A two-helix minibinder against an Xre family regulator

The starting design was an 86-residue minibinder, modelled with both of its helices lying against an Xre family transcriptional regulator from Bacillota. All structures and outcomes described here are computer predictions, not measurements.

Target sequence: MEFAQRVKEIRSKLNMSQEQLARELNISFATVNRWENGKNIPNRMAKKALYDFCKTKELEEKMIKHLLDYQNR

Starting design: SKEAIIRRILEKIREYIRTFASYVRDFPSDRDALKAAAAAADDPDDAAAADDDLDDLYNILVYQYRRKRNRISELLRLLLYVLRDD

In silico complex, binder last:
């Protein structure tokens, strides 16, 4: 599953907008929008921040376990 | 037992510190990679995206610091409560 699709799945599960997710990660809305439109892959720190956020929301490990493994290619 | 509770609290504190340390460890190389991407971008839209990612990088670090600090502070207060309540 592509990173963009995974982010959309996470937001849907948590009933969050792109803007709300950006606020929770303390990043710009434009960045989250680019992720979901497949325009860039997040850097290592952003992936960790998203993973940690999902852990605090007690999302199932099977849904989030690969977040850290997505490559820029 | 009280001793087991104390050990569990201390282990959680160590985990938060270790996790935050990974953000600090990764920050210089992640920052340098984003700077290089911005400088190498042929397309202004790609350069703007790299600049946004660079700004976001520091903001993520600050936010992770605040979260870890707050969680550790809560755990330290709990530890004091457990130690006081013989």
């Amino acid at each position: 599953m592509e990173f963009a699709q995974r982010v959309k799945e996470i937001r849907s599960k948590l009933n969050m907008s792109q803007e709300q997710l950006a606020r929770e990660l303390n990043i710009s809305f434009a960045t989250v929008n680019r992720w979901e439109n497949g325009k860039n892959i997040p850097n290592r720190m952003a992936k960790k921040a998203l993973y940690d956020f999902c852990k605090t929301k007690e999302l199932e490990e099977k849904m989030i376990k690969h977040l850290l493994d997505y490559q820029n290619r | 037992s009280k001793e087991a509770i104390i050990r569990r609290i201390l282990e959680k504190i160590r985990e938060y510190i270790r996790t935050f340390a990974s953000y600090v460890r990764d920050f210089p190389s992640d920052r340098d990679a984003l700077k290089a991407a911005a400088a190498a971008a042929d397309d202004p839209d790609d350069a703007a995206a790299a600049d946004d990612d660079l700004d976001d990088l520091y903001n993520i670090l600050v936010y992770q610091y605040r979260r870890k600090r707050n969680r550790i502070s809560e755990l330290l207060r709990l530890l004091l409560y457990v130690l006081r309540d013989d």

Binder helix 1 ran along the target helix bearing R44, M45, K48 and A49, using Y23, D26, F27 and D30. Binder helix 2 reached from the target's R34 and N40, past M45, to its N26–S28 loop. Each variant was compared with the working design, the top-ranked sequence up to that point. Mutations always refer to the binder.

Y23F+D26A+D53H ranked far lower than the starting design. In helix 1, Y23 had hydrogen-bonded to the target's D52 and the backbone of K48 and A49, while D26 formed salt bridges with R44 and K48. In helix 2, D53 had hydrogen-bonded to the target's N40. The variant could not be placed reliably. Losing the tyrosine hydroxyl and both carboxylates may have removed too much polar anchoring, but the effects cannot be separated.

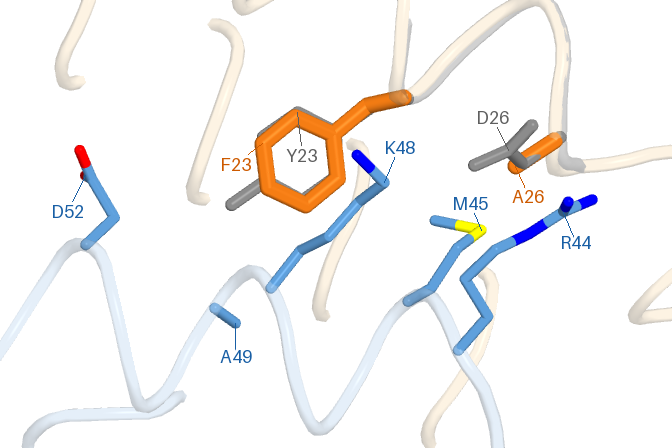
Y23F and D26A beside target R44, M45, K48, A49 and D52, with old side chains in gray, new ones in orange and target residues in blue. Dashes in these pictures mark polar contacts in a single prediction; only those that persist from model to model count as bonds in the text.

A48L left the ranking about where it was, and was not kept. Both alanine and leucine at this helix 2 position only grazed the target's R34, so the added bulk apparently found little to pack against. Binder D53 lost its hydrogen bond to N40 at no evident cost.

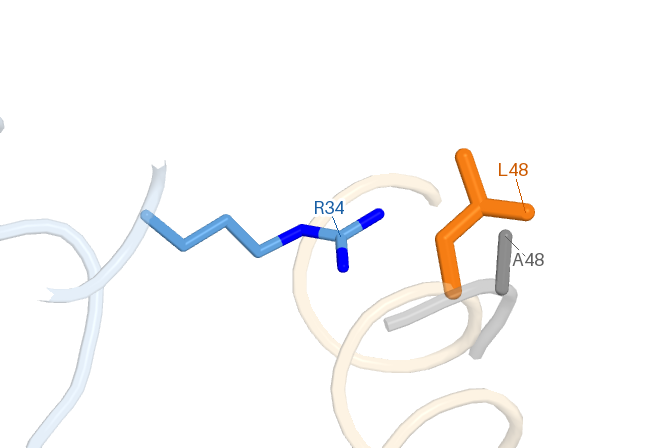
A48L next to target R34.

D56K was computed to be strongly unfavorable. From helix 2, D56 had rested on the target's I27 and hydrogen-bonded to T31 and the backbone of S28. Lysine merely brushed S28, and the binder's links to R34 and N40 also disappeared, although new salt bridges formed elsewhere. A carboxylate can accept hydrogen bonds from a backbone NH and a hydroxyl. Lysine's ammonium group cannot, which probably explains the loss.

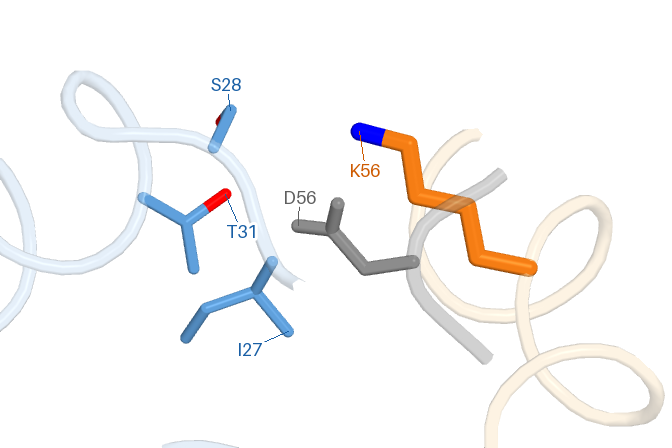
D56K with target I27, S28 and T31.

D56L came out far behind in the prediction, and the model found no dependable way to dock it. Leucine is roughly aspartate's shape but has no polar end. This suggests that the site needed hydrogen bonds to the target's S28 and T31, and that a hydrophobic partner for I27 was not enough.

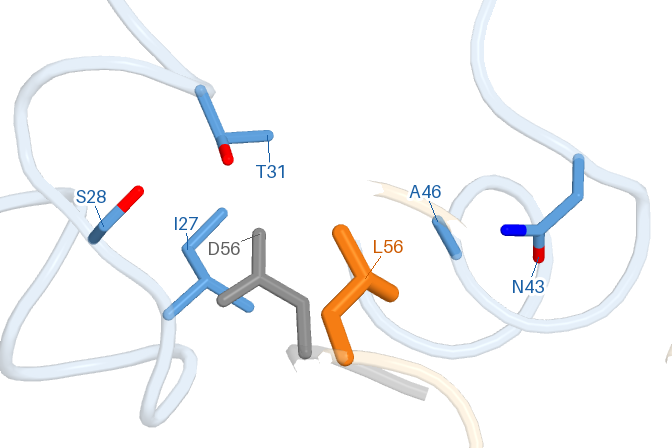
D56L among target I27, S28, T31, N43 and A46.

With Y23H the design ranked much lower. Tyrosine had lain against the target's M45, K48 and A49, with hydrogen bonds to the backbone there and to target D52. Histidine kept only the packing on K48, and binder S22 and S29 lost hydrogen bonds as well. The smaller ring was probably too short to reach tyrosine's polar partners.

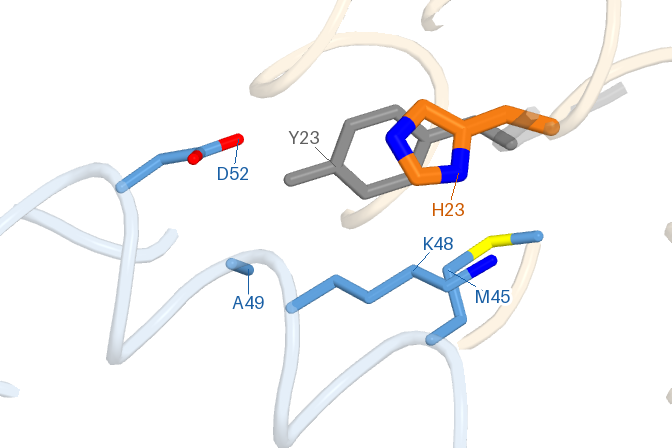
Y23H against target M45, K48, A49 and D52.

N59G made no real difference to the prediction, so asparagine stayed. This helix 2 residue hydrogen-bonded to the target's N26 through its own backbone. Glycine made the same bond, which likely explains why the side chain was dispensable.

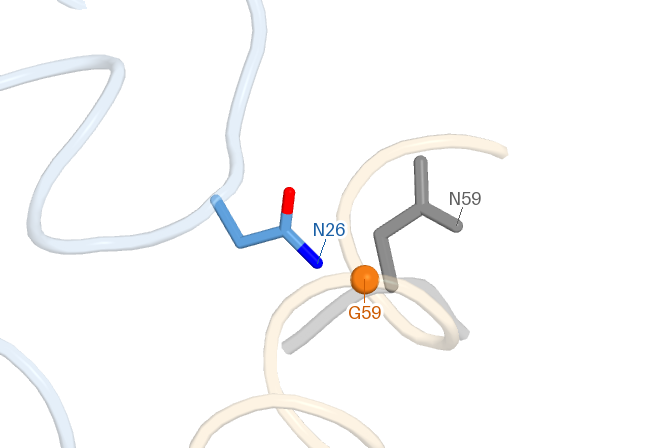
N59G beside target N26.

I60Y ranked far below the working design. I60, on helix 2, had fitted against a hydrophobic patch formed by the target's I27, M45 and A46. With tyrosine, the binder's position became uncertain. A long, rigid ring probably could not fit where the compact isoleucine had sat.

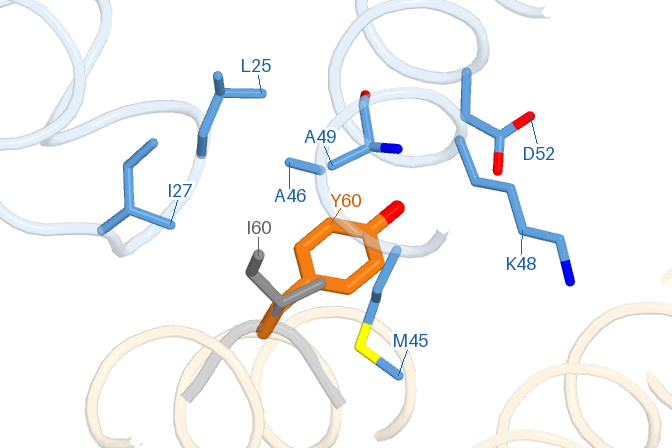
I60Y among target L25, I27, M45, A46, K48, A49 and D52.

D30E+L34M+D56E came out behind. In helix 1, E30 preserved the salt bridge to the target's R44, and M34 packed on N43, which leucine had hardly reached. E56 kept aspartate's contacts and added a hydrogen bond to S28. However, binder A49, D52 and D53 lost their hold on the target's R34 and N40. The longer side chains may have displaced helix 2, though no single one can be blamed.

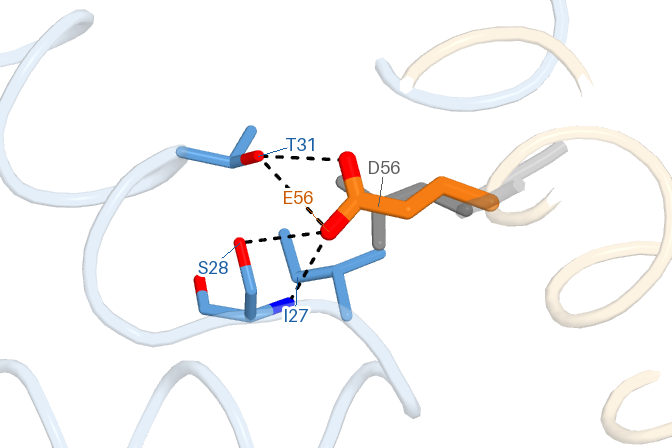
D56E with target I27, S28 and T31.

L57A was computed to be favorable and became the working design. Alanine at this helix 2 position still touched the target's M45, as leucine had. Binder D30 and L61 now packed on that methionine too, while S22 lost its backbone hydrogen bond to K48. Trimming the side chain seems to have let M45 settle more closely between the binder's helices.

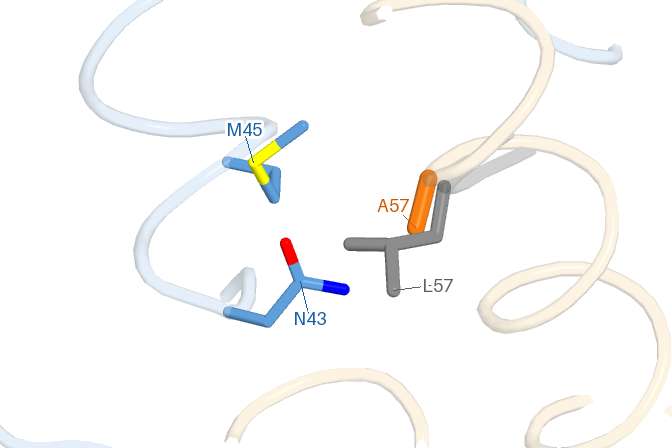
L57A near target N43 and M45.

Adding A49Q gave about the same ranking, and it was not adopted here. From helix 2, glutamine kept alanine's packing on the target's R34 and extended it to N40. Meanwhile, binder L61 lost contact with M45 and D30 lost a hydrogen bond to its backbone, so gains and losses may have cancelled.

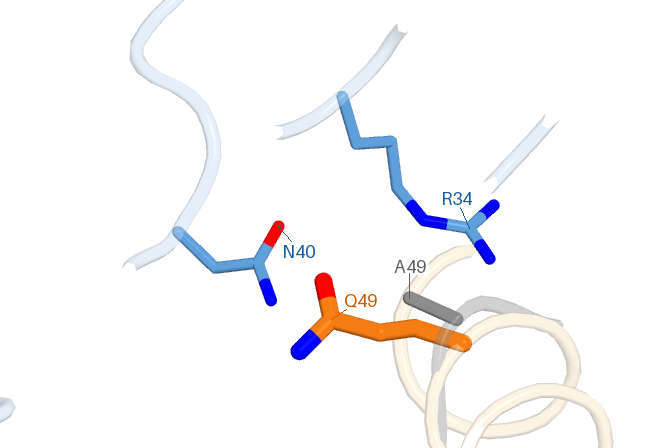
A49Q beside target R34 and N40.

A57Q ranked lower than the working design. Glutamine still packed on the target's M45, but binder D30 lost both its packing and its hydrogen bond there, shifting toward R44. Alanine had now outranked both leucine and glutamine, which suggests that space beside M45 was worth more than a larger side chain.

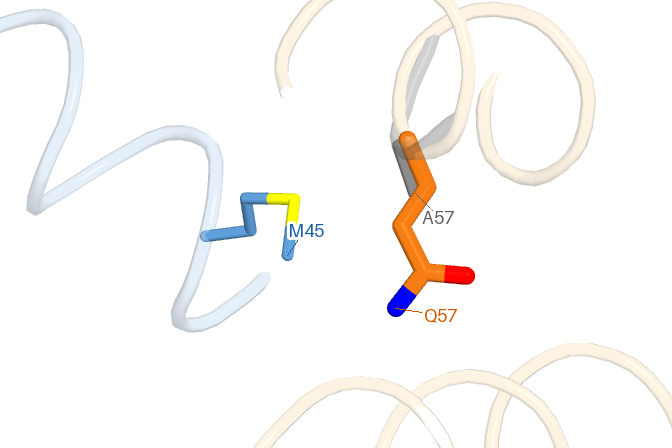
A57Q against target M45.

The prediction put I60L behind. In the working design, isoleucine touched the target's I27, M45, A46 and A49. Leucine kept M45 and A49 but lost I27 and A46, and binder Y23 came away from M45. The two side chains are isomers, so the likely cause was shape: isoleucine branches nearer the backbone and apparently filled this patch better.

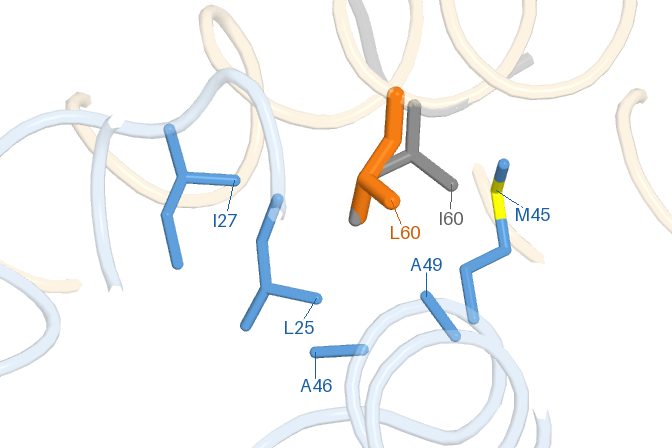
I60L among target L25, I27, M45, A46 and A49.

Y63L came out ahead and joined L57A in the working design. Tyrosine, further along helix 2, had packed only on the target's N26, whereas leucine also reached L25. Binder S22 regained its backbone bond to K48 and L34 met N43, although L61 left M45. A smaller aliphatic side chain appears to suit this edge of the target better than an aromatic ring.

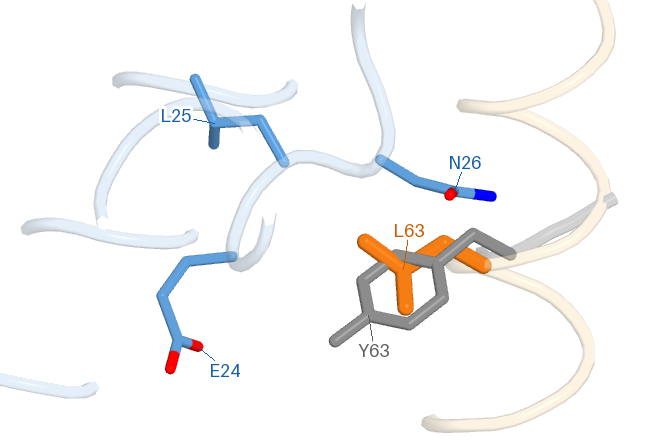
Y63L beside target E24, L25 and N26.

Q64Y was unfavorable in the calculation. Glutamine at this helix 2 position had only skimmed the target's A49 and D52. Tyrosine gained a hydrogen bond to that aspartate, but binder S22 lost its bonds to K48 and Y23 its packing on M45. The ring may have crowded helix 1, costing more than its new bond returned.

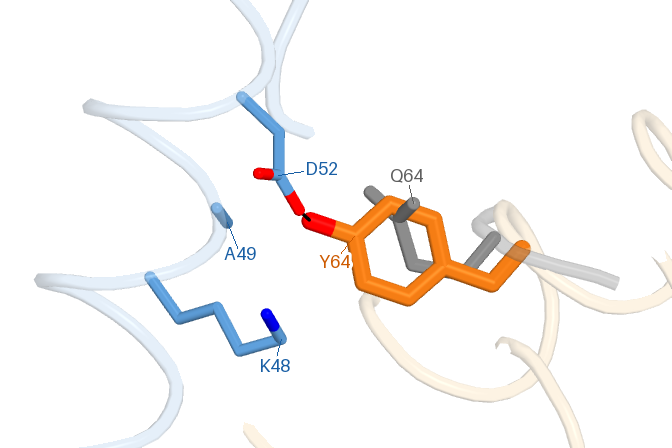
Q64Y near target K48, A49 and D52.

D56L+A57N+L61G ranked far lower, with no trustworthy bound arrangement. These helix 2 mutations removed the carboxylate that bonded to the target's S28 and T31, enlarged the alanine against M45, and put a helix-weakening glycine at M45's fringe. D56L had been very costly alone and could account for the result, so little can be said of the other two.

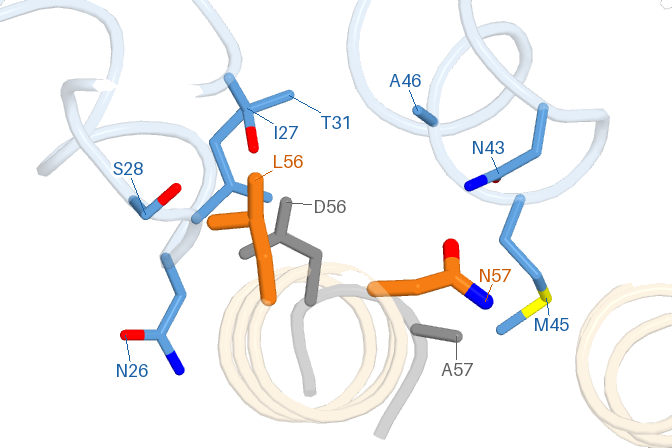
D56L and A57N, with the variant laid onto the earlier design's pose, near target N26, I27, S28, T31, N43, M45 and A46.

D30V+A49Q+D53E ranked higher, and all three mutations were carried forward. V30 gave up the salt bridge to the target's R44 but packed on N43, R44 and M45. Binder D26 still paired with R44 and now also touched M45. Q49 reached R34 and N40, and E53 hydrogen-bonded to N40, which aspartate had by then scarcely touched. A49Q alone had been neutral on an earlier design, so valine's packing and glutamate's reach are plausible contributors, but neither was tested separately.

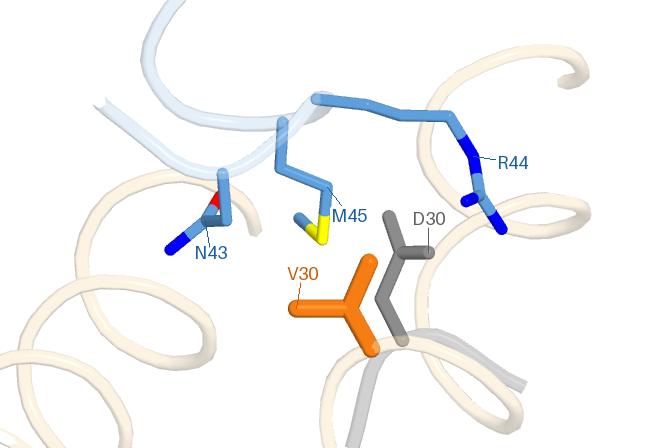
D30V against target N43, R44 and M45.

A33E+N59G+Q64Y fell behind the new working design. In helix 1, E33 made a salt bridge to the target's R44 where alanine had made no lasting contact, but binder D26 lost its own bridge to that arginine. G59 kept the backbone bond to N26 without asparagine's packing, and Y64 made only glancing contacts. The acids may have competed for R44, though Q64Y had already been unfavorable by itself.

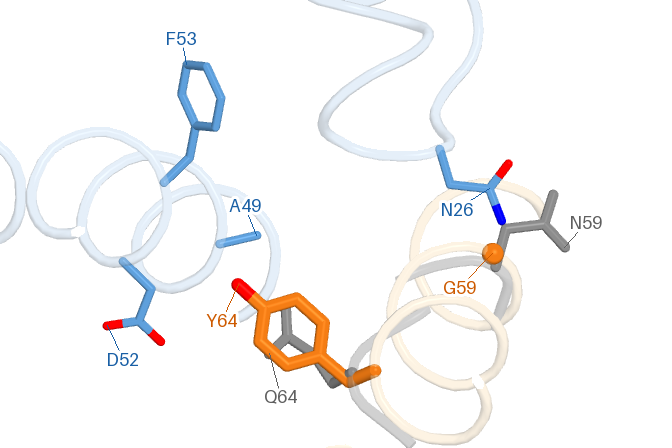
N59G and Q64Y with target N26, A49, D52 and F53.

D32A+Q64Y+L83R also ranked lower. Positions 32 in helix 1 and 83 in helix 2 had no stable contact with the target before or after, and Y64 just grazed the target's D52. At the target's M45, binder A57 gained packing and D26 lost it. These small shifts do not explain the drop, although it agrees with the other Q64Y variants.

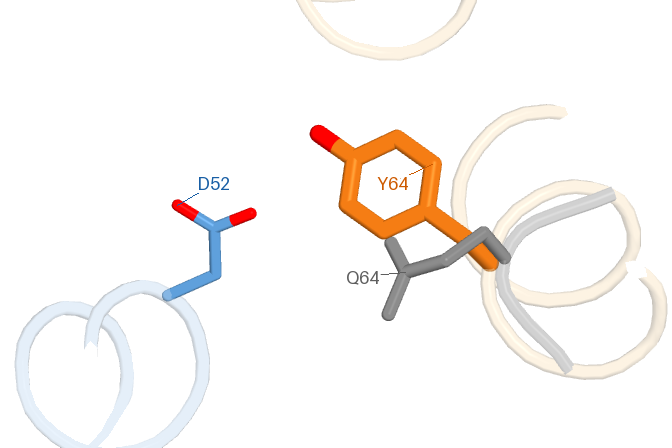
Q64Y beside target D52.

A48N+E53R+L63K was computed to be highly unfavorable and was not adopted. No convincing complex was predicted. On helix 2, A48 had been marginal to the target's R34, but E53 had hydrogen-bonded to N40 and L63 had packed on L25 and N26. Replacing an acid and a hydrophobic residue with positive charges may have undone both contacts, though the share of each mutation is unknown.

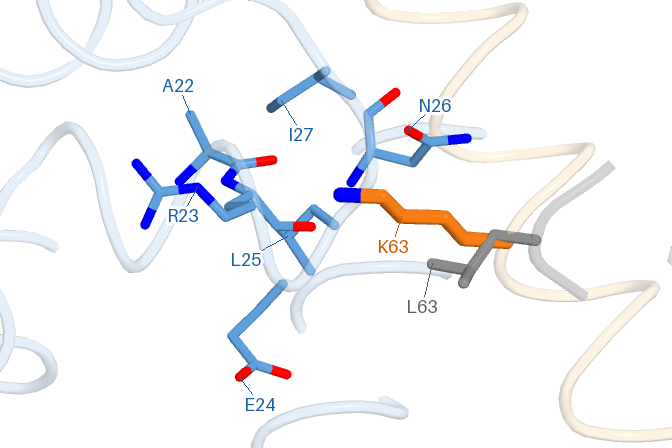
L63K, with the variant laid onto the earlier design's pose, near target A22, R23, E24, L25, N26 and I27.

The best design overall was D30V+A49Q+D53E+L57A+Y63L. It ranked far higher than the starting design, and its interface was predicted with confidence.

Final design: SKEAIIRRILEKIREYIRTFASYVRDFPSVRDALKAAAAAADDPDDAAQADDELDDAYNILVLQYRRKRNRISELLRLLLYVLRDD

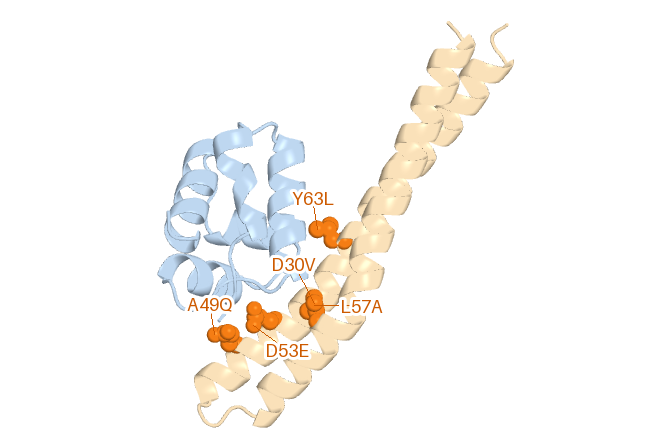
The whole final complex, with the target in pale blue, the binder in pale orange and side chains that differ from the start as orange spheres.

Against this target, the predictions favor a close hydrophobic fit around M45, flanked by polar anchors. The best-supported binder residues are Y23, which reaches the target's K48, A49 and D52; D56, which accepts hydrogen bonds from S28 and T31; and I60, whose shape suits I27, M45, A46 and A49. Position 57 did best as a small alanine, and position 63 as a leucine against the target's L25 and N26.

Other contacts in the final model were not shown to be favorable individually. Binder F27 and V30 packed on M45, and Q49 and E53 met N40. Salt bridges joined binder D26 to the target's R44 and K48, binder D52 to R34, and binder R67 to E24. Positions 48 and 59 tolerated the single mutations tried.

The predictions argue against histidine at binder position 23, lysine or leucine at 56, larger side chains at 57, leucine or tyrosine at 60, and tyrosine at 64. They also suggest that a new hydrogen bond or salt bridge is of little use if it displaces contacts already in place.